# Side-chain replacements in a minibinder for a Sulfobacillus thioesterase

The target is a thioesterase from Sulfobacillus.

Target sequence: MSNSPTQWETVVRWAECDAAGIIYHARVFDWFSEARVSWLAEHALSYYHVLRPQGVELLVKSAHAHFRHALAPGDRVRVTIRLQQITPTRATFHYEGFLWREEWILALEGETDHAFVQGGRAQRLDRRHPDIYQAFCESLEITGGMRSSAQQEAQ

Starting binder: NRESYDLVLNGPDSTLSVLLEAKNGEITMTIVEEKGGEEKTLTLEELPEEDRKKVEKEYKEFEREVQ

Co-folded model of the target and the binder:
Amino acid sequence: MSNSPTQWETVVRWAECDAAGIIYHARVFDWFSEARVSWLAEHALSYYHVLRPQGVELLVKSAHAHFRHALAPGDRVRVTIRLQQITPTRATFHYEGFLWREEWILALEGETDHAFVQGGRAQRLDRRHPDIYQAFCESLEITGGMRSSAQQEAQ
Amino acid sequence: NRESYDLVLNGPDSTLSVLLEAKNGEITMTIVEEKGGEEKTLTLEELPEEDRKKVEKEYKEFEREVQ
Repeated sequence: MSNSPTQWETVVRWAECDAAGIIYHARVFDWFSEARVSWLAEHALSYYHVLRPQGVELLVKSAHAHFRHALAPGDRVRVTIRLQQITPTRATFHYEGFLWREEWILALEGETDHAFVQGGRAQRLDRRHPDIYQAFCESLEITGGMRSSAQQEAQ
Repeated sequence: NRESYDLVLNGPDSTLSVLLEAKNGEITMTIVEEKGGEEKTLTLEELPEEDRKKVEKEYKEFEREVQ
């Protein structure tokens, strides 16, 4: 149950940064993955309890991240995630990363694009797992539907 | 004031990584293919047509965003 955008928070660590004190860009994709696991759990699509037991994997076909600000050790970062597109064969997630500087500022944006795979083969989710596909479709309907967390909580 | 854009494309045999960096109004692009544990720097023209078109689209979008 979720009344707000799924969030994942971290503080940038030295181990995540290069010698110049700037985050390794690939590390951000690990943050996206953590946010995605949380999103799945919040939408009745838990990777560990729903997808994996049925042999459904979300194979990353592509990913990108646009950094507007450098991230350095000690920075507080908040990552939000939403489902941007769902089709019978693909799911696309959108991410925003916010950096704390006396206020949250948009520091990065990204997307991941996934194919549904079972048994090593791409699958049409609507045919193989209609319940899972429907859950994705219903989760897409939260655009503007995060209209108010207070309204959702009153229900 | 530094912006960057990192793109990863996963193929069946290889991973293509593209890094765009903007510094002082200048954009640099680095393309690296990882295959079998080996990395190779590529030019835009060395990419398969489908990948090249995607990279060109992302380059133009990044260029617009940093202006």

Every structure and outcome described here is a computational prediction, with no measurement of binding behind it.

## 1. What do F62V and E65D do to the starting binder?

Prediction: This variant comes out far behind its parent, meaning the best design so far. In the parent's helix, F62 and E65 both rest against target H66, and E65 forms a salt bridge with target R68. Shorter side chains may fail to reach these partners, but the variant has no reliable pose in which to check.

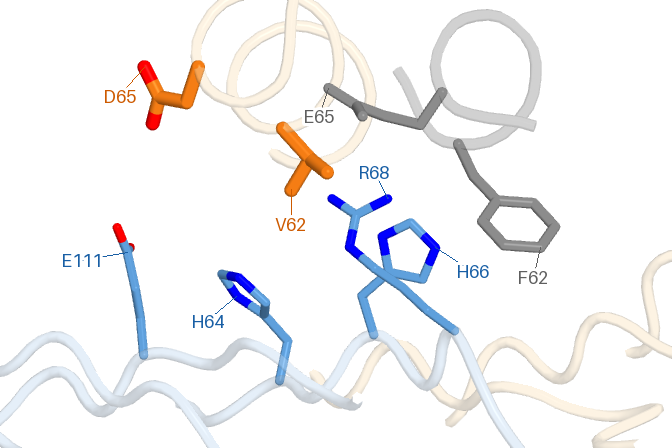
F62V and E65D on the parent's pose near target H64, H66 and R68, with old side chains gray, new ones orange and target residues blue. Here and below, any dashes link polar atoms that lie close in one sampled model; the text follows the consensus of the predictions, so the two can differ.

## 2. How do S4T, Y5F and L7K fare?

Prediction: They are severely damaging, and the binder's placement becomes uncertain. In the parent's first strand, S4 hydrogen-bonds to target H25, Y5 hydrogen-bonds to target H64, and L7 lies against that same histidine. Phenylalanine lacks tyrosine's hydroxyl and lysine adds charge, so the contact with H64 may suffer twice.

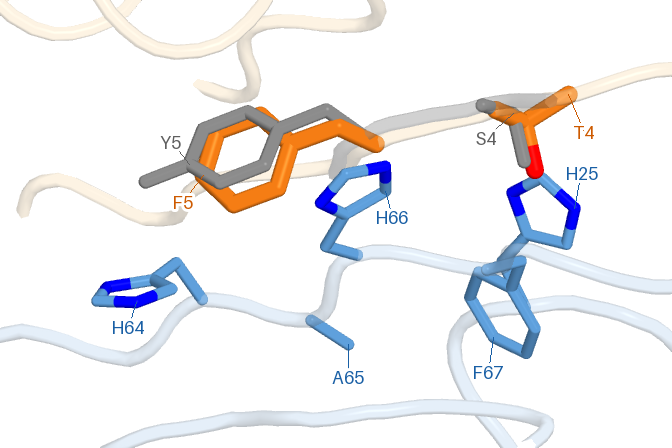
S4T and Y5F on the parent's pose, beside target H25, H64 and H66.

## 3. What about S4A with L9H?

Prediction: The pair falls far behind, with no dependable pose. Alanine cannot make serine's side-chain hydrogen bond to target H25, which is one possible cost. Binder L9 only grazes target K61 and S62, so its contacts say little about the histidine's role.

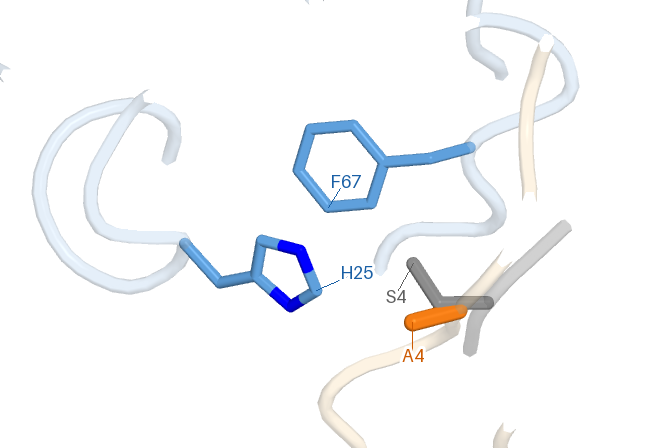
S4A on the parent's pose, with target H25 and F67.

## 4. Where do S4N and L19W lead?

Prediction: The variant comes out behind. It docks differently: N4 has no stable partner, whereas S4 bonds to target H25 and the F67 backbone. On the binder's second strand, L19 only brushes H25, but W19 lies against target R124 and R127. The large ring may encourage this other arrangement.

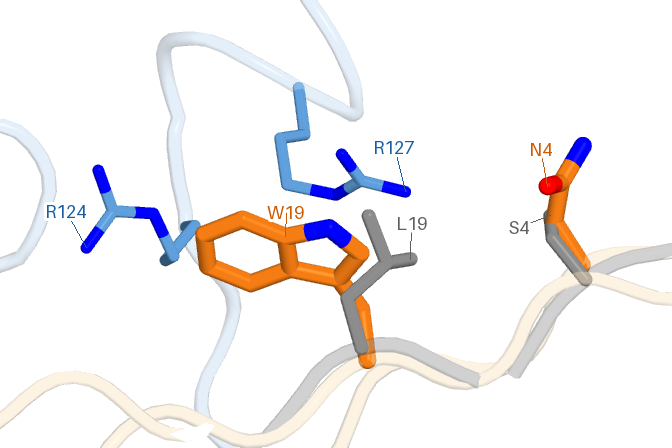
S4N and L19W with target R124 and R127, the parent overlaid on the variant's pose.

## 5. What happens with R2F and L19H?

Prediction: These replacements are highly damaging, leaving no convincing placement. In the parent, loop residue R2 skims target F67 and R68, and L19 skims target H25. Such faint contacts do not explain a loss this large.

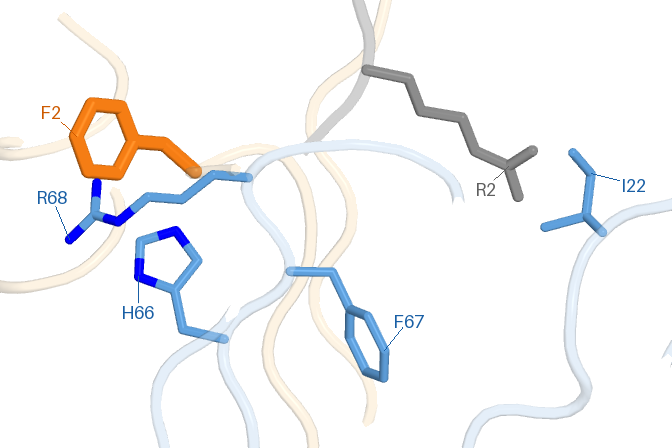
R2F on the parent's pose, near target H66, F67 and R68.

## 6. How does the binder take E3N, S4W and Y5F?

Prediction: It lands far behind the parent, and its pose is unresolved. Binder E3 has only glancing contact with the target, but the hydroxyl-bearing S4 and Y5 hydrogen-bond to target H25 and H64, respectively. Removing both hydroxyls may matter, though no single replacement can be blamed.

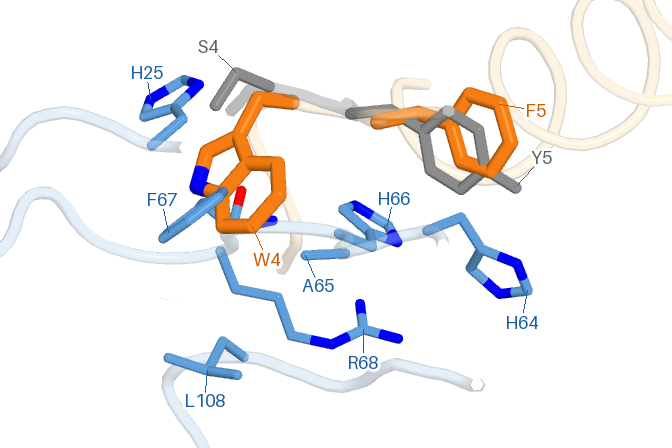
S4W and Y5F on the parent's pose, beside target H25, H64, H66 and F67.

## 7. What is the effect of E3T and L7Y?

Prediction: The combination is strongly damaging. In the parent, E3 sits at the fringe of target H66, F67 and R68, while L7 leans on target H64. A bulkier tyrosine might fit poorly there, but without a trustworthy pose this remains a guess.

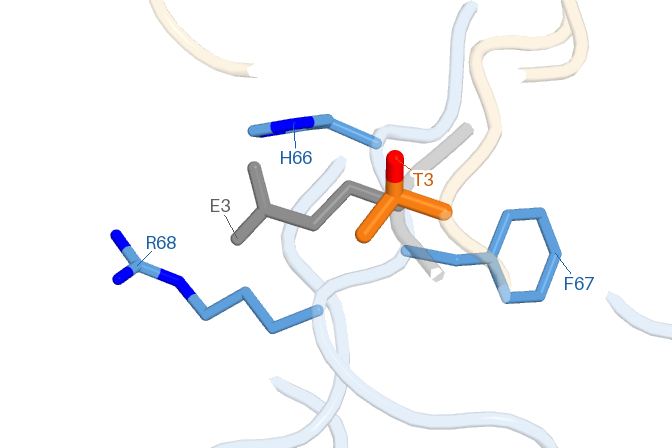
E3T beside target H66, F67 and R68.

## 8. What comes of pairing S4W with D6L?

Prediction: This variant comes out ahead and becomes the parent. Binder W4 trades serine's hydrogen bond to target H25 for packing against H25, V28 and F67. Binder L6 keeps aspartate's contacts with target H25 and F29 and adds A26. The backbone hydrogen bonds from these positions to target F67 and A65 persist.

Leucine plausibly suits this largely nonpolar patch because burying aspartate's charge is costly, although the two replacements are not separated here. Elsewhere, binder L19 settles against target H25 and binder E65 gains a hydrogen bond to target H66, while target H64 loses its bond to Y5 and its packing with L7.

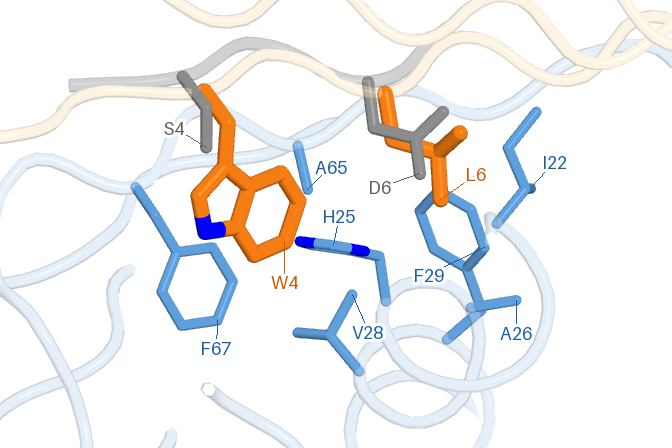
S4W and D6L among target H25, A26, V28, F29 and F67.

## 9. How do L6P, N10H and F62Y compare?

Prediction: They finish far behind, with no credible pose. Proline lacks the backbone NH used in strand pairing, so it could disrupt the bonding between binder position 6 and target A65. The other replacements put at risk N10's hydrogen bond to the target V60 backbone and F62's contact with target H66.

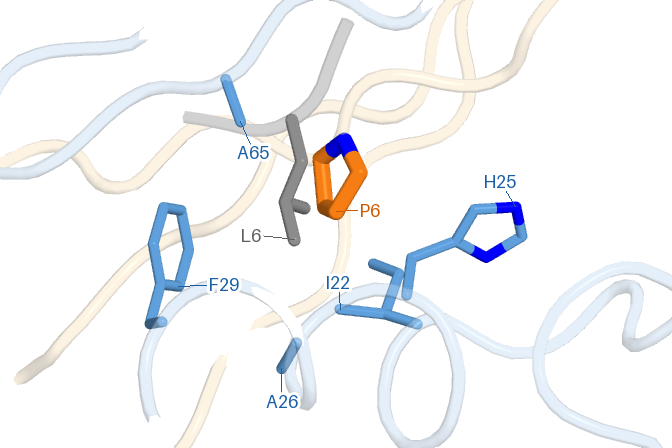
L6P on the parent's pose, near target H25, F29 and A65.

## 10. Do E3V and Y5F make a difference?

Prediction: The pair is damaging. Binder V3 loses the hydrogen bond that E3 makes to target H66 in this parent, while F5 covers target H64 and H66 as tyrosine does. Binder L7 regains H64, but the binder's helix loses its packing on H66 and its salt bridge to target R68. Keeping a ring at position 5 seems insufficient to hold that network together.

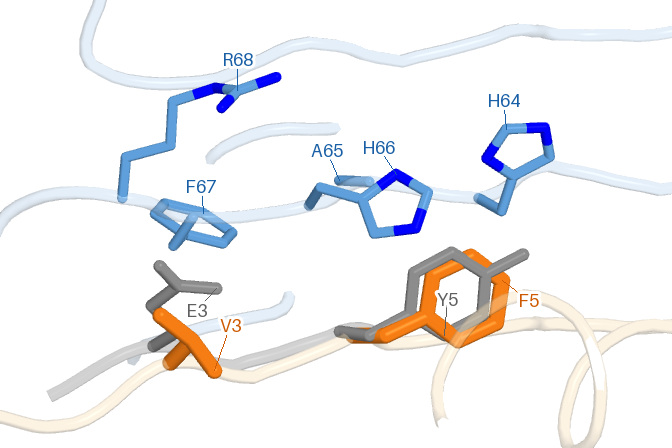
E3V and Y5F along target H64 through R68.

## 11. What follows from Y5R and F62Y?

Prediction: The variant trails the parent by a wide margin. Where Y5 packs against target H64 and H66, R5 hardly reaches A65 and H66. Binder Y62 also loses phenylalanine's contact with H66, and the salt bridge from E65 to target R68 disappears. The parent's two rings probably help seat its strand and helix around H66.

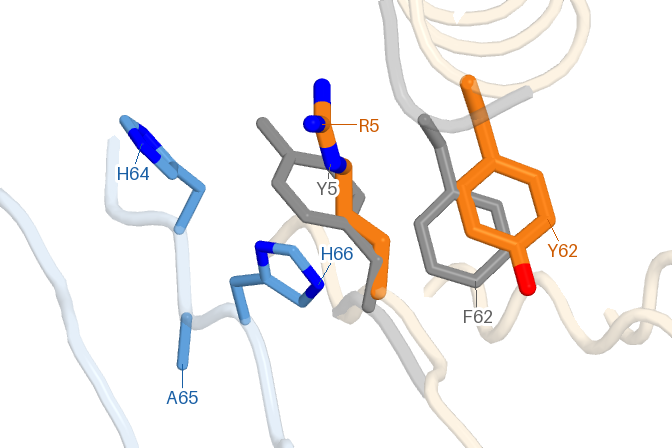
Y5R and F62Y with target H64, A65 and H66.

## 12. Where do L6I and V8R leave the design?

Prediction: Together they are advantageous, and both carry forward. Binder I6 retains leucine's contacts with target H25, A26 and F29 and adds packing against A65. Isoleucine branches close to the backbone, which favors strands and may fit this surface more closely.

Like valine, binder R8 touches target F29 and pairs with the A63 backbone, perhaps using its hydrocarbon stem against the ring. Binder W4 also gains target A70, and Y5 recovers its hydrogen bond to target H64.

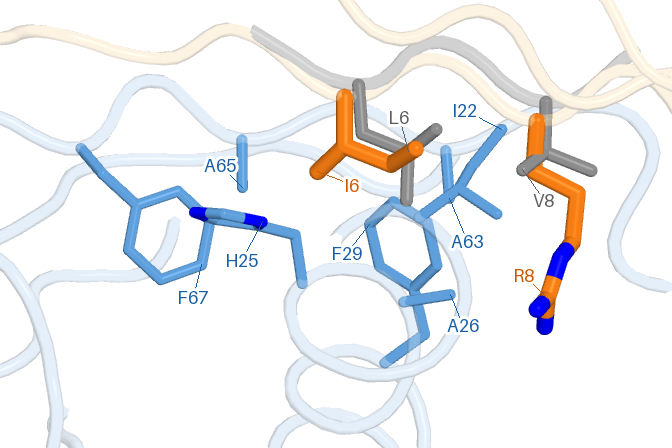
L6I and V8R facing target H25, A26, F29, A63 and A65.

## 13. What do R2D, W4S and E58A change?

Prediction: The trio comes out ahead, making this the new parent. Binder S4 gives up tryptophan's packing on target F67 and A70, but still touches H25, restores the hydrogen bond to it and keeps the backbone pairing with F67.

A small polar residue may suit this spot when position 6 is isoleucine. Binder position 2 only skirts target R68 before and after, and position 58 makes no lasting target contact, yet either could contribute through charge or folding.

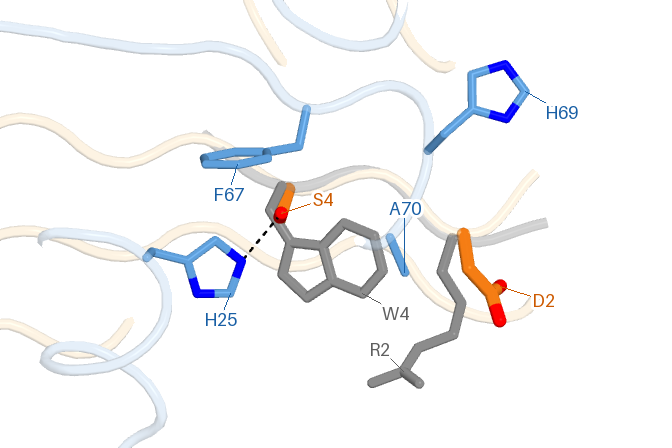
W4S and R2D near target H25, F67, H69 and A70.

## 14. How do E3T, S4R and I6T play out?

Prediction: They are heavily damaging. The parent's E3 hydrogen-bonds to target H66 and forms a salt bridge with R68, and T3 does neither. Binder R4 lies against target H25 and F67 but lacks serine's bond to H25. Binder T6 brings a hydroxyl to the nonpolar patch and loses target I22.

Binder L19 and V32 also part from target G21 and I22, respectively, suggesting a looser fit across the sheet even though positions 4 and 6 keep their backbone bonds.

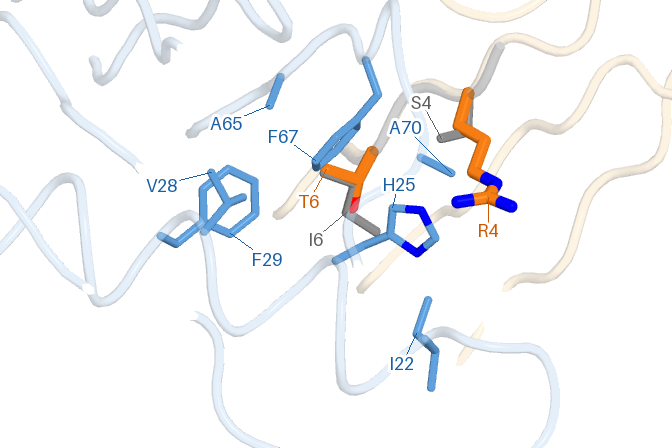
S4R and I6T with target I22, H25, F29, A65 and F67.

## 15. What about Y5P, L7V and L9Y?

Prediction: This set drops far behind and cannot be placed reliably. Proline removes the ring that spans target H64, A65 and H66, and may distort the binder's pairing strand. Valine shortens the side chain that reaches H64, while tyrosine adds bulk where L9 scarcely meets the target.

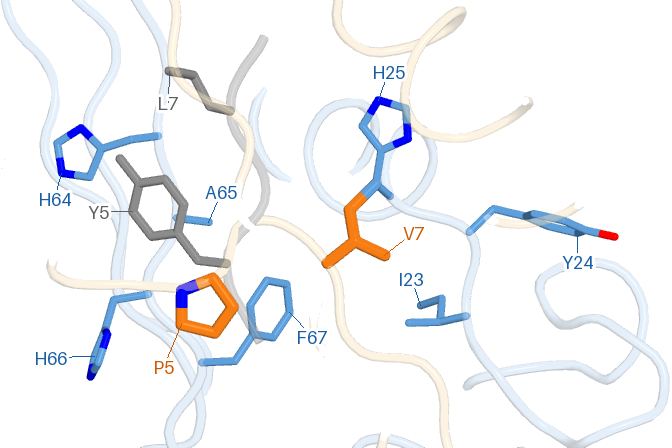
Y5P and L7V on the parent's pose, by target H25, H64, A65 and H66.

## 16. How does the design respond to I6L, E56L and E65R?

Prediction: It comes out behind. Binder L6 gains target A26 but loses packing on I22 and A65. Binder R65 still touches target H66, though its positive charge ends the salt bridge with R68. Either loss could matter, while binder position 56 has no consistent target contact in either form.

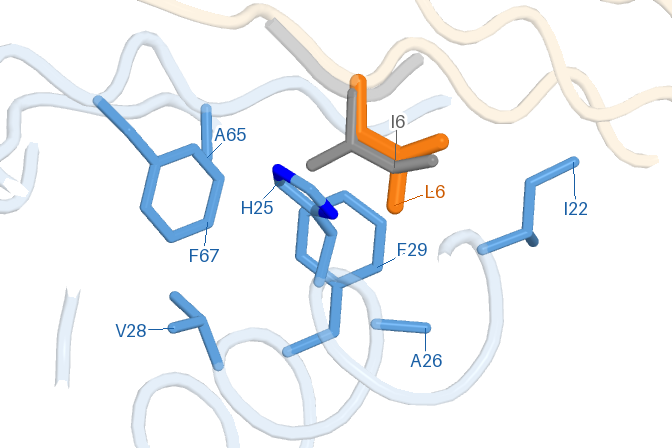
I6L among target I22, H25, A26, F29 and A65.

## 17. What results from R8V and E65N?

Prediction: The pair is tolerated, finishing about level, and the parent stays. Binder V8 makes the same contacts as arginine with target F29 and A63. Binder N65 stays against target H66 without the R68 salt bridge. Neither replaced charge appears essential, unless the two effects cancel.

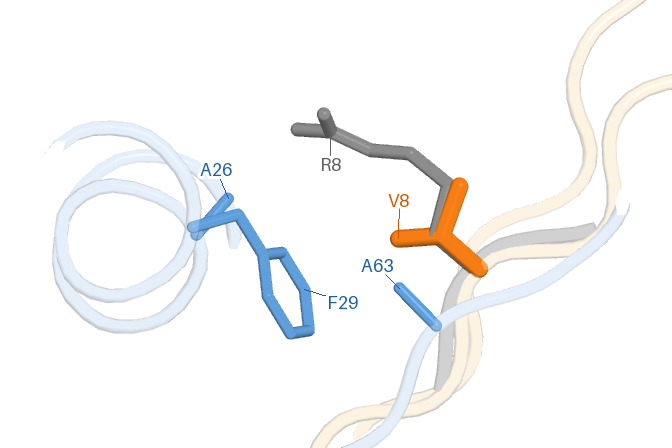
R8V beside target A26, F29 and A63.

## 18. How do S4W and I6L fare in this parent?

Prediction: The combination is damaging. Binder W4 adds packing on target V28 and F67 but gives up the hydrogen bond to H25, and L6 again exchanges target I22 and A65 for A26. Binder E3 also loses its salt bridge to target R68, and Y5 its packing on target A65. The same two residues come out ahead in variant 8, which suggests that their advantage there owes much to removing aspartate.

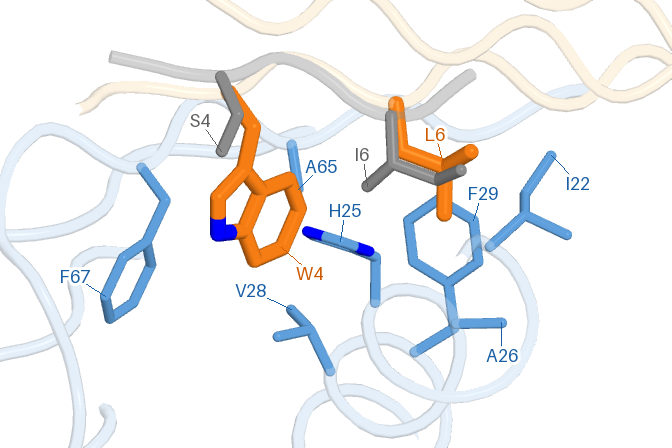
S4W and I6L with target I22, H25, V28, F29, A65 and F67.

## What this target wants from a binder

Variant 13 is the best design overall and comes out far ahead of the start in the prediction, with a confidently modelled interface. Its net replacements are R2D, D6I, V8R and E58A.

Final binder: NDESYILRLNGPDSTLSVLLEAKNGEITMTIVEEKGGEEKTLTLEELPEEDRKKVEKAYKEFEREVQ

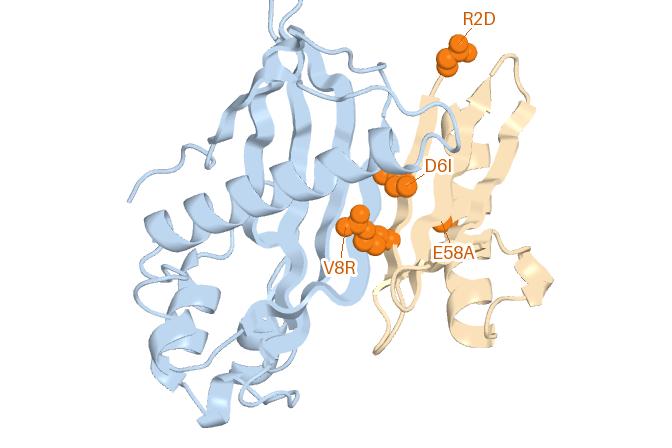
The final complex, with the target pale blue, the binder pale orange and side chains that differ from the start as orange spheres.

The predictions favor a binder strand whose positions 4, 6, 8 and 10 pair with the backbone of target F67, A65, A63 and K61. Position 6 does best with a nonpolar side chain, particularly isoleucine, against target I22, H25, F29 and A65. Alongside it, serine at position 4 supplies a hydrogen bond to target H25, valine or arginine at position 8 covers target F29, and N10 bonds to the target V60 backbone. Binder S17, L19 and V32 add packing around target I22.

On the strand's other face, the favored arrangement has binder Y5 and L7 against target H64, with Y5, F62 and E65 around target H66. Binder E3 reaches both target H66 and R68, while the second salt bridge to R68, from E65, appears dispensable.

The predictions argue against proline in the pairing strand, aspartate or threonine at position 6, a positive charge at position 65, and replacing E3, Y5 or F62. Each of these preferences is inferred from replacements made in combination.